User: The target is a Cupin 2 conserved barrel domain protein from Terriglobus.

Target sequence: MQNRRDLLAALPALALFGPALAAAQEPASDTKTGPVGTTDGTARLAHNTIFRYSDMKVSRSANGESRAILSGTLPTGEGLEMHETMLLPGHAPHPPHQHMHSEMLLVRSGTLSWLVNGKQETAGPGDILFAASQELHGVNNIGTANAEYFVVAIGPNLKK

Starting binder: QSLDFFSKEMVRYILKKYLELKKELPPEELKKELYEYAKEMYEDNEEKKEKFKKFFKENTLEEIEKKFEEYLKQ

Structure prediction before any mutation:
């Protein structure tokens, strides 16, 4: 397996040597939808509830993993989406981008860079990275370990 | 020549990507890859995507590079 960042795609295959469910059969249960891919949960967002970790679907890509948590429209009208991301060292989930909804990243582990006012700033566990509506932002894992963070997005034009 | 559908930060990222890709791709593939990169920078603004789609269609790579460099100078 090559250790080049742009060529890391084989990680999951080795983890499943067991009874041949074949590590290879799920070369990413992936998804073309990028870090999201949640089922509409609008009804669940109308009542107190628990989103259980064991029920969350994981999507994999060359950059890492996205664990879907919730998505839907709040009873007050706002769109809300949440997922957890794991980024491999040296990777970003996508190019820097901008959108109408606001977003925050709650860093759980690792070392990230965040684009703020044209500069790359370093962030680590416990930090909150905020992306304002229509402002260019981007995140990269600049550490040597996996980085993990929650993403909460609120507002219009959320991706499904 | 207004490029107000791109911020200057976006233009800097696009030019950086162009220089990286230029080392590895022939011109036609380069323009296509650069357009896809720029398109991803606008997740949900279809109006601006149409404007820059038109911009990429109507200009050669050499013209795009020159216009971006001029834009960054103000």
């Amino acid at each position: 397996m090559q250790n080049r960042r742009d060529l890391l795609a084989a990680l999951p295959a080795l983890a499943l040597f067991g009874p041949a469910l074949a590590a290879a059969q799920e070369p990413a249960s992936d998804t073309k939808t990028g870090p999201v891919g949640t089922t509409d949960g609008t009804a669940r967002l109308a009542h107190n509830t628990i989103f259980r970790y064991s029920d969350m679907k994981v999507s994999r890509s060359a950059n890492g993993e996205s664990r879907a948590i919730l998505s839907g429209t709040l009873p007050t009208g706002e769109g809300l989406e949440m997922h957890e991301t794991m980024l491999l060292p040296g990777h970003a989930p996508h190019p820097p981008h901008q959108h109408m909804h606001s977003e925050m990243l709650l860093v759980r582990s690792g070392t990230l860079s965040w684009l703020v006012n044209g500069k790359q700033e370093t962030a680590g566990p416990g930090d909150i990275l905020f992306a304002a509506s229509q402002e260019l932002h981007g995140v990269n894992n600049i550490g040597t370990a996996n980085a993990e963070y929650f993403v909460v997005a609120i507002g219009p034009n959320l991706k499904k | 020549q207004s490029l107000d559908f791109f911020s200057k930060e976006m233009v800097r990222y696009i030019l950086k990507k162009y220089l990286e890709l230029k080392k590895e791709l022939p011109p036609e593939e380069l323009k296509k890859e650069l357009y896809e990169y720029a398109k991803e920078m606008y997740e949900d603004n279809e109006e601006k995507k149409e404007k820059f789609k038109k911009f990429f269609k109507e200009n050669t790579l050499e013209e795009i590079e020159k216009k971006f460099e001029e834009y960054l100078k103000q």

Advisor: All structures and binding effects discussed here are computed predictions, not experimental measurements.

User: What does the binder swap Y42H do in the first round?

Advisor: It is predicted to boost binding, and this design becomes the template for further swaps. The loop tyrosine rests against target Q98. Histidine only grazes it, while binder M10 gains contact with Q98, so a more compact side chain may let its neighbours settle better.

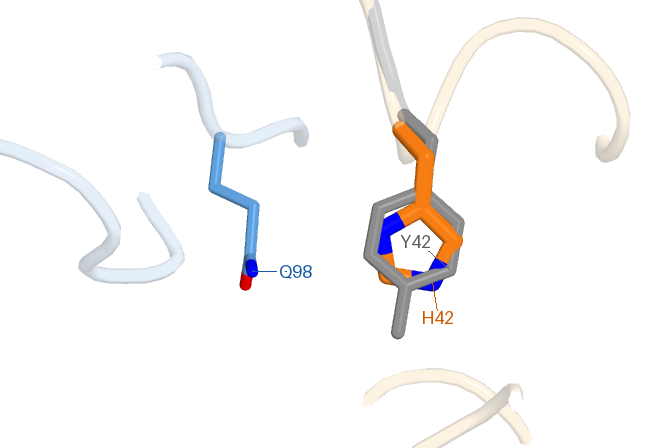
Y42H beside target Q98, with the old side chain gray, the new one orange and the target blue. Each close-up shows one of several predicted models, with close polar atoms joined by dashes; the text counts only contacts that most of the models share.

User: And Y13I/E43D?

Advisor: The pair is predicted to bind more tightly and becomes the template. In helix 1, I13 keeps contact with target P96 but gives up target L115 and a hydrogen bond to Q120. In the loop, the shorter D43 retains the backbone hydrogen bond with target Q98, adds packing on H97 and forms a salt bridge with K159. Either swap could be responsible.

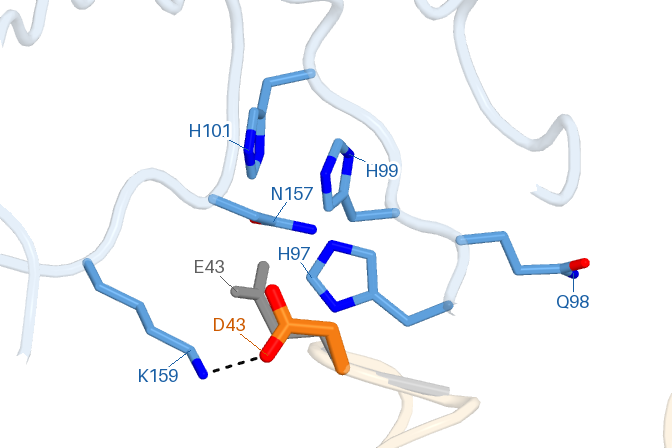
E43D among target H97, Q98, H99 and K159.

User: What about K57E/F68L?

Advisor: Predicted binding is about the same, so the template stays. These positions, in helices 3 and 4, make no lasting target contact before or after.

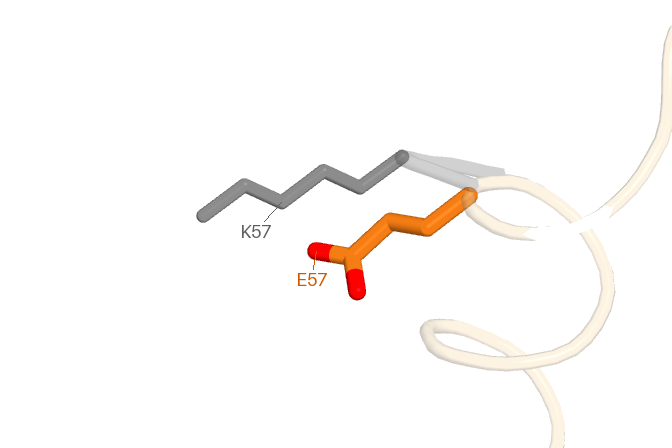
K57E, with no target residue near enough to draw.

User: How does I13V/Y37S fare?

Advisor: It is expected to reduce affinity sharply and is dropped. Binder I13 and Y37, on helix 2, normally cover target P96 and P95. Shrinking both plausibly strips nonpolar packing from those rings, but the variant cannot be placed reliably on the target.

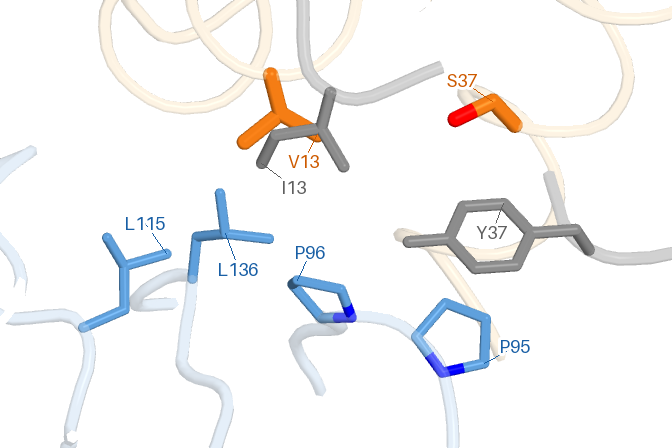
I13V/Y37S with target P95, P96, L115 and L136.

User: What happens with Y37W/D44N?

Advisor: This variant is predicted to bind more weakly than the template. W37 reaches both target prolines, but neutral N44 merely leans on target K159, losing the aspartate's hydrogen bonds to target N157 and the M100 backbone. That loss may outweigh the added packing.

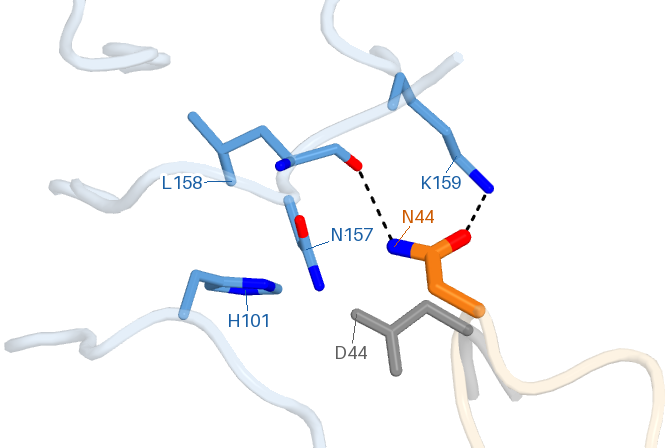
D44N near target N157 and K159, with the old binder overlaid on the new pose.

User: And D43Q alone?

Advisor: Expected affinity hardly moves, and the template keeps D43. Glutamine loses the salt bridge to target K159 and the H97 contact but preserves H99 packing and the Q98 backbone bond, suggesting that the charge is dispensable.

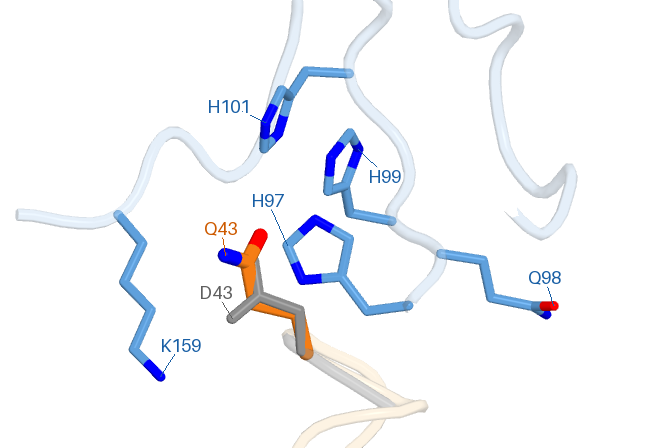
D43Q beside target H97, Q98, H99 and K159.

User: What does I13Y/M41A do?

Advisor: It is predicted to diminish binding greatly and is discarded. Binder M41, in helix 2, bonds backbone to backbone with target Q98. Alanine could make that bond too, so the missing bulk may matter, but no dependable binding arrangement emerges and the swaps cannot be separated.

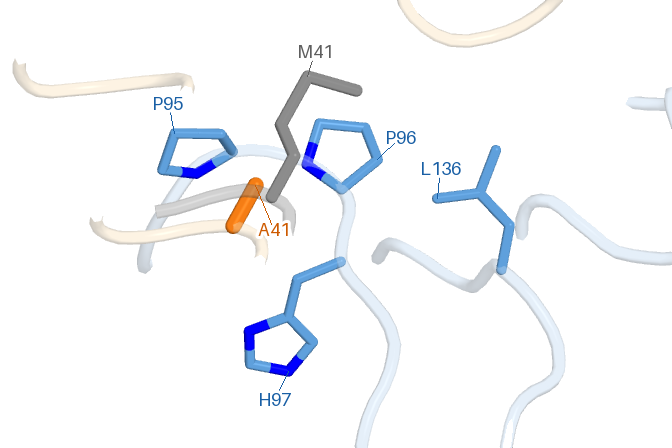
M41A overlaid on the earlier pose, near target P95, P96, H97 and L136.

User: How about I13V/D44E?

Advisor: The design is predicted to bind far more weakly, so neither swap stays. V13 only brushes target P96. E44 touches target N157 without the aspartate's hydrogen bonds, and binder D43 loses target H97. Both swaps preserve chemical character, which suggests that exact size matters.

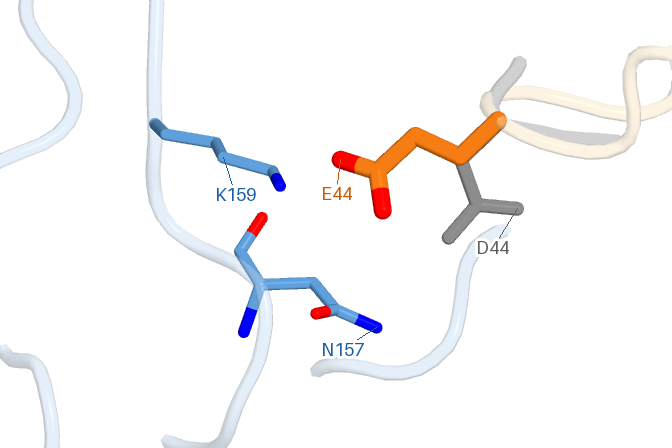
D44E with target N157 and K159, the old binder superimposed on the new pose.

User: What comes of F52I/K57E?

Advisor: This pair is expected to enhance affinity greatly and joins the template. Neither helix 3 position steadily touches the target before or after, so contacts do not explain the gain. Altered packing within the binder is one possibility. K57E also appears in the neutral round with F68L, which hints at F52I without isolating it.

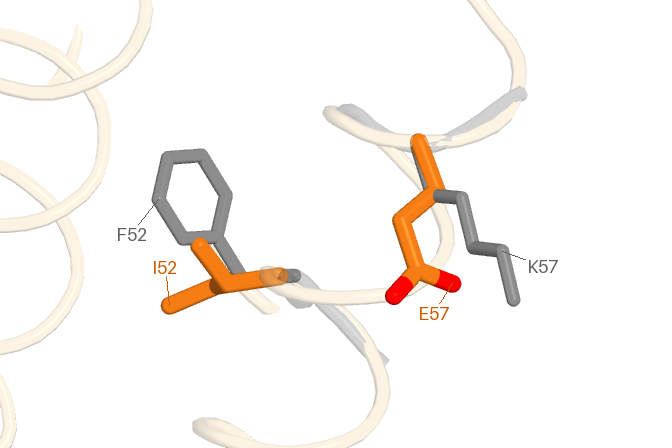
F52I/K57E, with the old binder overlaid on the new pose and no target residue within drawing range.

User: And H42R?

Advisor: Arginine is predicted to diminish binding severely, so H42 stays. Both side chains only skim target Q98, but the binder shifts, and its residues 41 and 43 lose their backbone bonds to Q98. A long, charged residue between them may disturb that pairing.

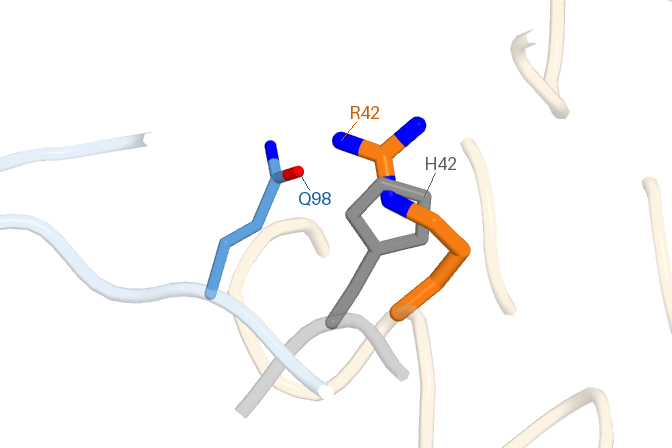
H42R next to target Q98.

User: What does I13Y do by itself?

Advisor: It is expected to reduce affinity, and I13 remains. Tyrosine keeps target P96 and regains L115 and the Q120 hydrogen bond, so the contacts alone do not explain this. Isoleucine may simply fit this nonpolar patch better.

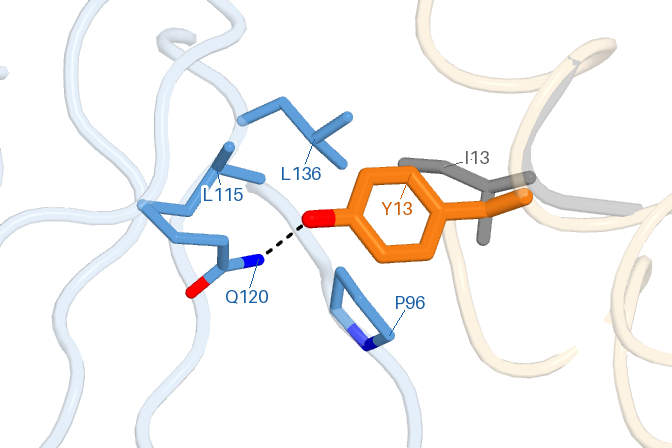
I13Y among target P96, L115, Q120 and L136.

User: How does K17A/M41T turn out?

Advisor: It is predicted to bind much more weakly, with no trustworthy placement, and is set aside. Binder K17 has no stable target contact, whereas M41 in this template also packs against target L136. Short, branched threonine is therefore the likelier cause, though this is unproven.

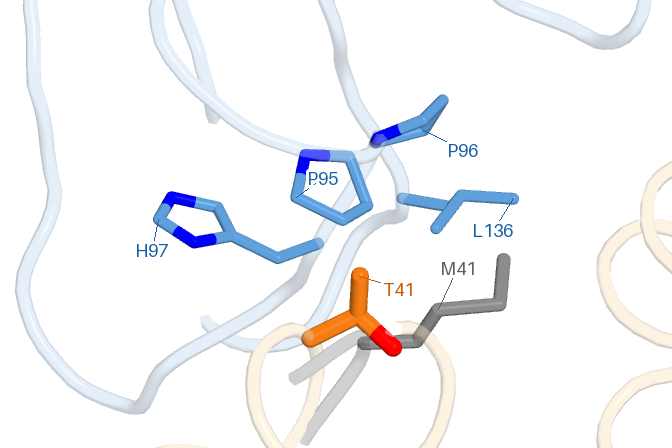
M41T laid onto the earlier pose beside target P95, P96, H97 and L136.

User: And E40G/M41E?

Advisor: These swaps are expected to reduce affinity steeply, leaving the template unchanged. The variant's position is uncertain. Glycine removes the side chain lying against target P95 and may loosen helix 2, while glutamate brings charge to where methionine meets nonpolar target L136.

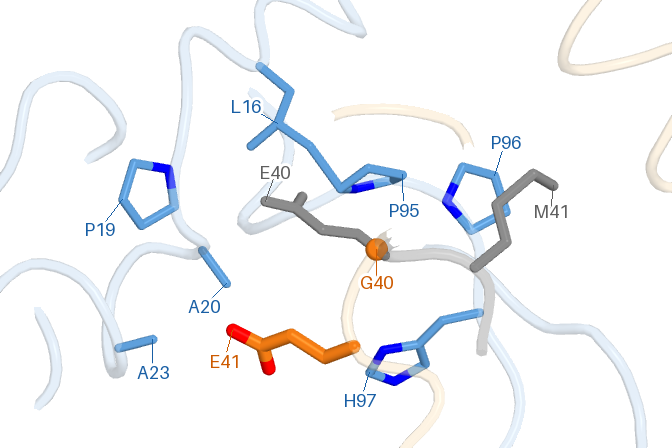
E40G/M41E on the earlier pose, with target residues including P95, P96 and H97.

User: What about E9Q/D44S?

Advisor: The pair is predicted to diminish binding heavily and is not kept. In helix 1, E9 hydrogen-bonds to the target G118 backbone and packs against L136, while Q9 scarcely reaches either. Serine trades the aspartate's contacts for a bond to the target N157 backbone and packing on K159. The binder shifts, perhaps because separate anchors change together.

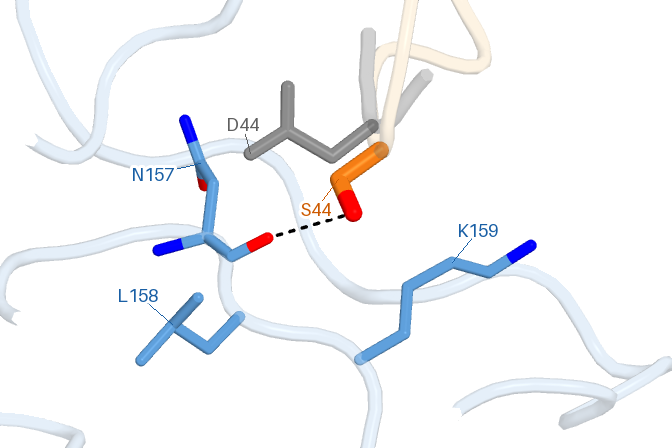
D44S near target N157, L158 and K159, with the old binder placed on the new pose.

User: What does K16E do?

Advisor: Predicted binding stays about level, and the template keeps K16. The pose moves, but neither residue steadily engages the target, which may be why the charge reversal is tolerated.

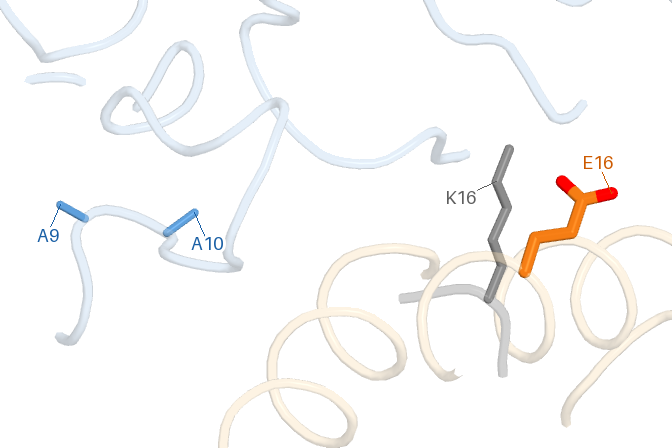
K16E with target A9 and A10.

User: And M41Y/T60S?

Advisor: This design is predicted to bind more weakly and is passed over. Y41 keeps the backbone bond to target Q98 and packs against Q98 and L136, but the binder moves and its M10 loses Q98. Despite new contacts from binder Y37 and H42, the rigid ring may fit less well than methionine. Loop position 60 has no steady target contact either way.

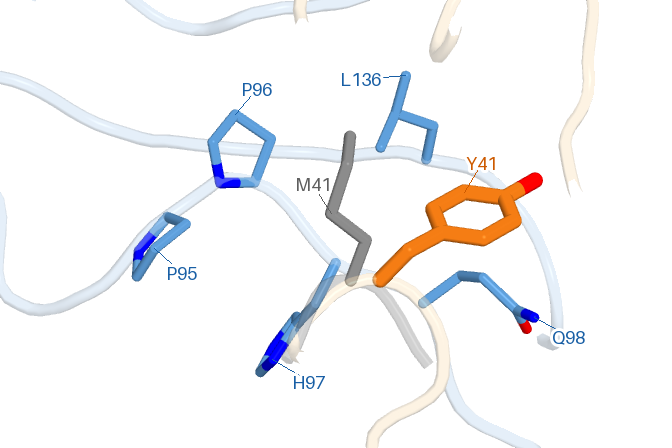
M41Y amid target P95, P96, Q98 and L136.

User: How does E33S/E40K do?

Advisor: Affinity is expected to be essentially unchanged, so the template stands. Position 33, in helix 2, makes no lasting contact. Although the pose shifts, K40 lies against target P95 as glutamate does, suggesting that the carbon stem matters more than the charge.

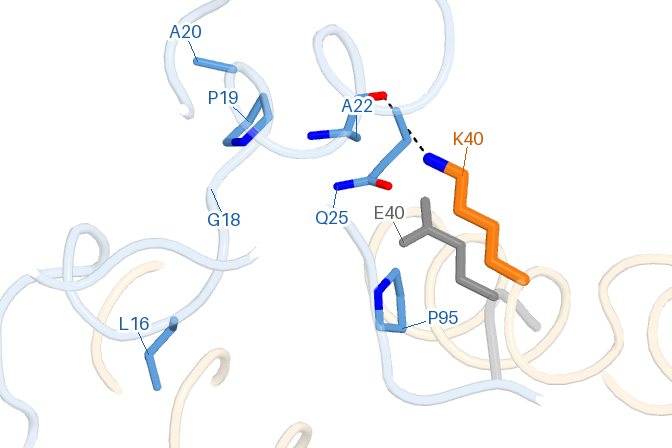
E40K with target residues including P19 and P95.

User: What happens with K16W/Y37L?

Advisor: It is expected to reduce affinity substantially and is rejected. L37 still touches target P95, and W16 picks up target F17, but the shifted binder brings its K22 near target R4. Repulsion between those positive charges, or loss of the tyrosine ring, may contribute.

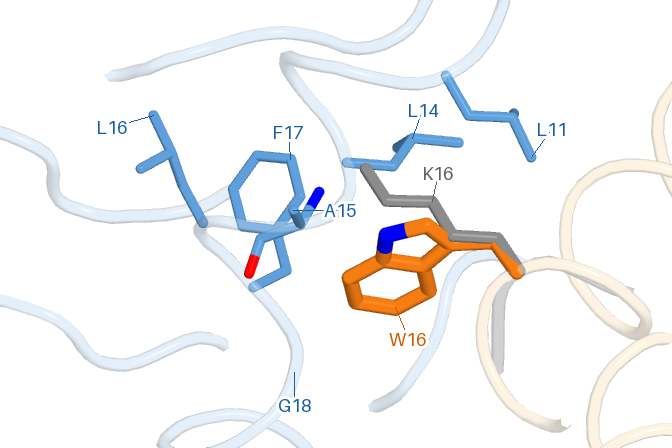
K16W near target L14 and F17, with the old binder overlaid on the new pose.

User: Which design is best overall?

Advisor: The template carrying Y13I/Y42H/E43D/F52I/K57E is predicted to bind far more tightly than the starting binder, with a confidently modelled interface.

Final binder: QSLDFFSKEMVRIILKKYLELKKELPPEELKKELYEYAKEMHDDNEEKKEKIKKFFEENTLEEIEKKFEEYLKQ

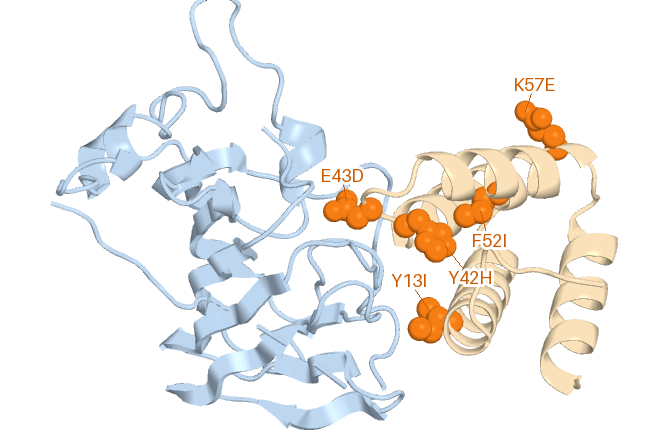
The final complex, with the target pale blue, the binder pale orange and side chains that differ from the start as orange spheres.

User: What does this target want from a binder?

Advisor: The predictions favor backbone hydrogen bonds from binder positions 41 and 43 to target Q98, surrounded by well-fitted packing. Binder Y37 and E40 cover target P95, I13 meets target P96, and E9, M10 and M41 rest against target L136, with E9 also bonding to target G118.

On the binder, they prefer isoleucine at 13, flexible methionine at 41, compact histidine at 42, and aspartate at 44 for its hydrogen bonds to target M100 and N157. I52 and E57 are favored together, away from the interface, while charge appears to matter little at 16, 40 and 43.

They argue against tyrosine at 13 and arginine at 42. Valine at 13 and replacements of Y37, M41 or D44 also look worth avoiding, although that evidence comes entirely from paired swaps.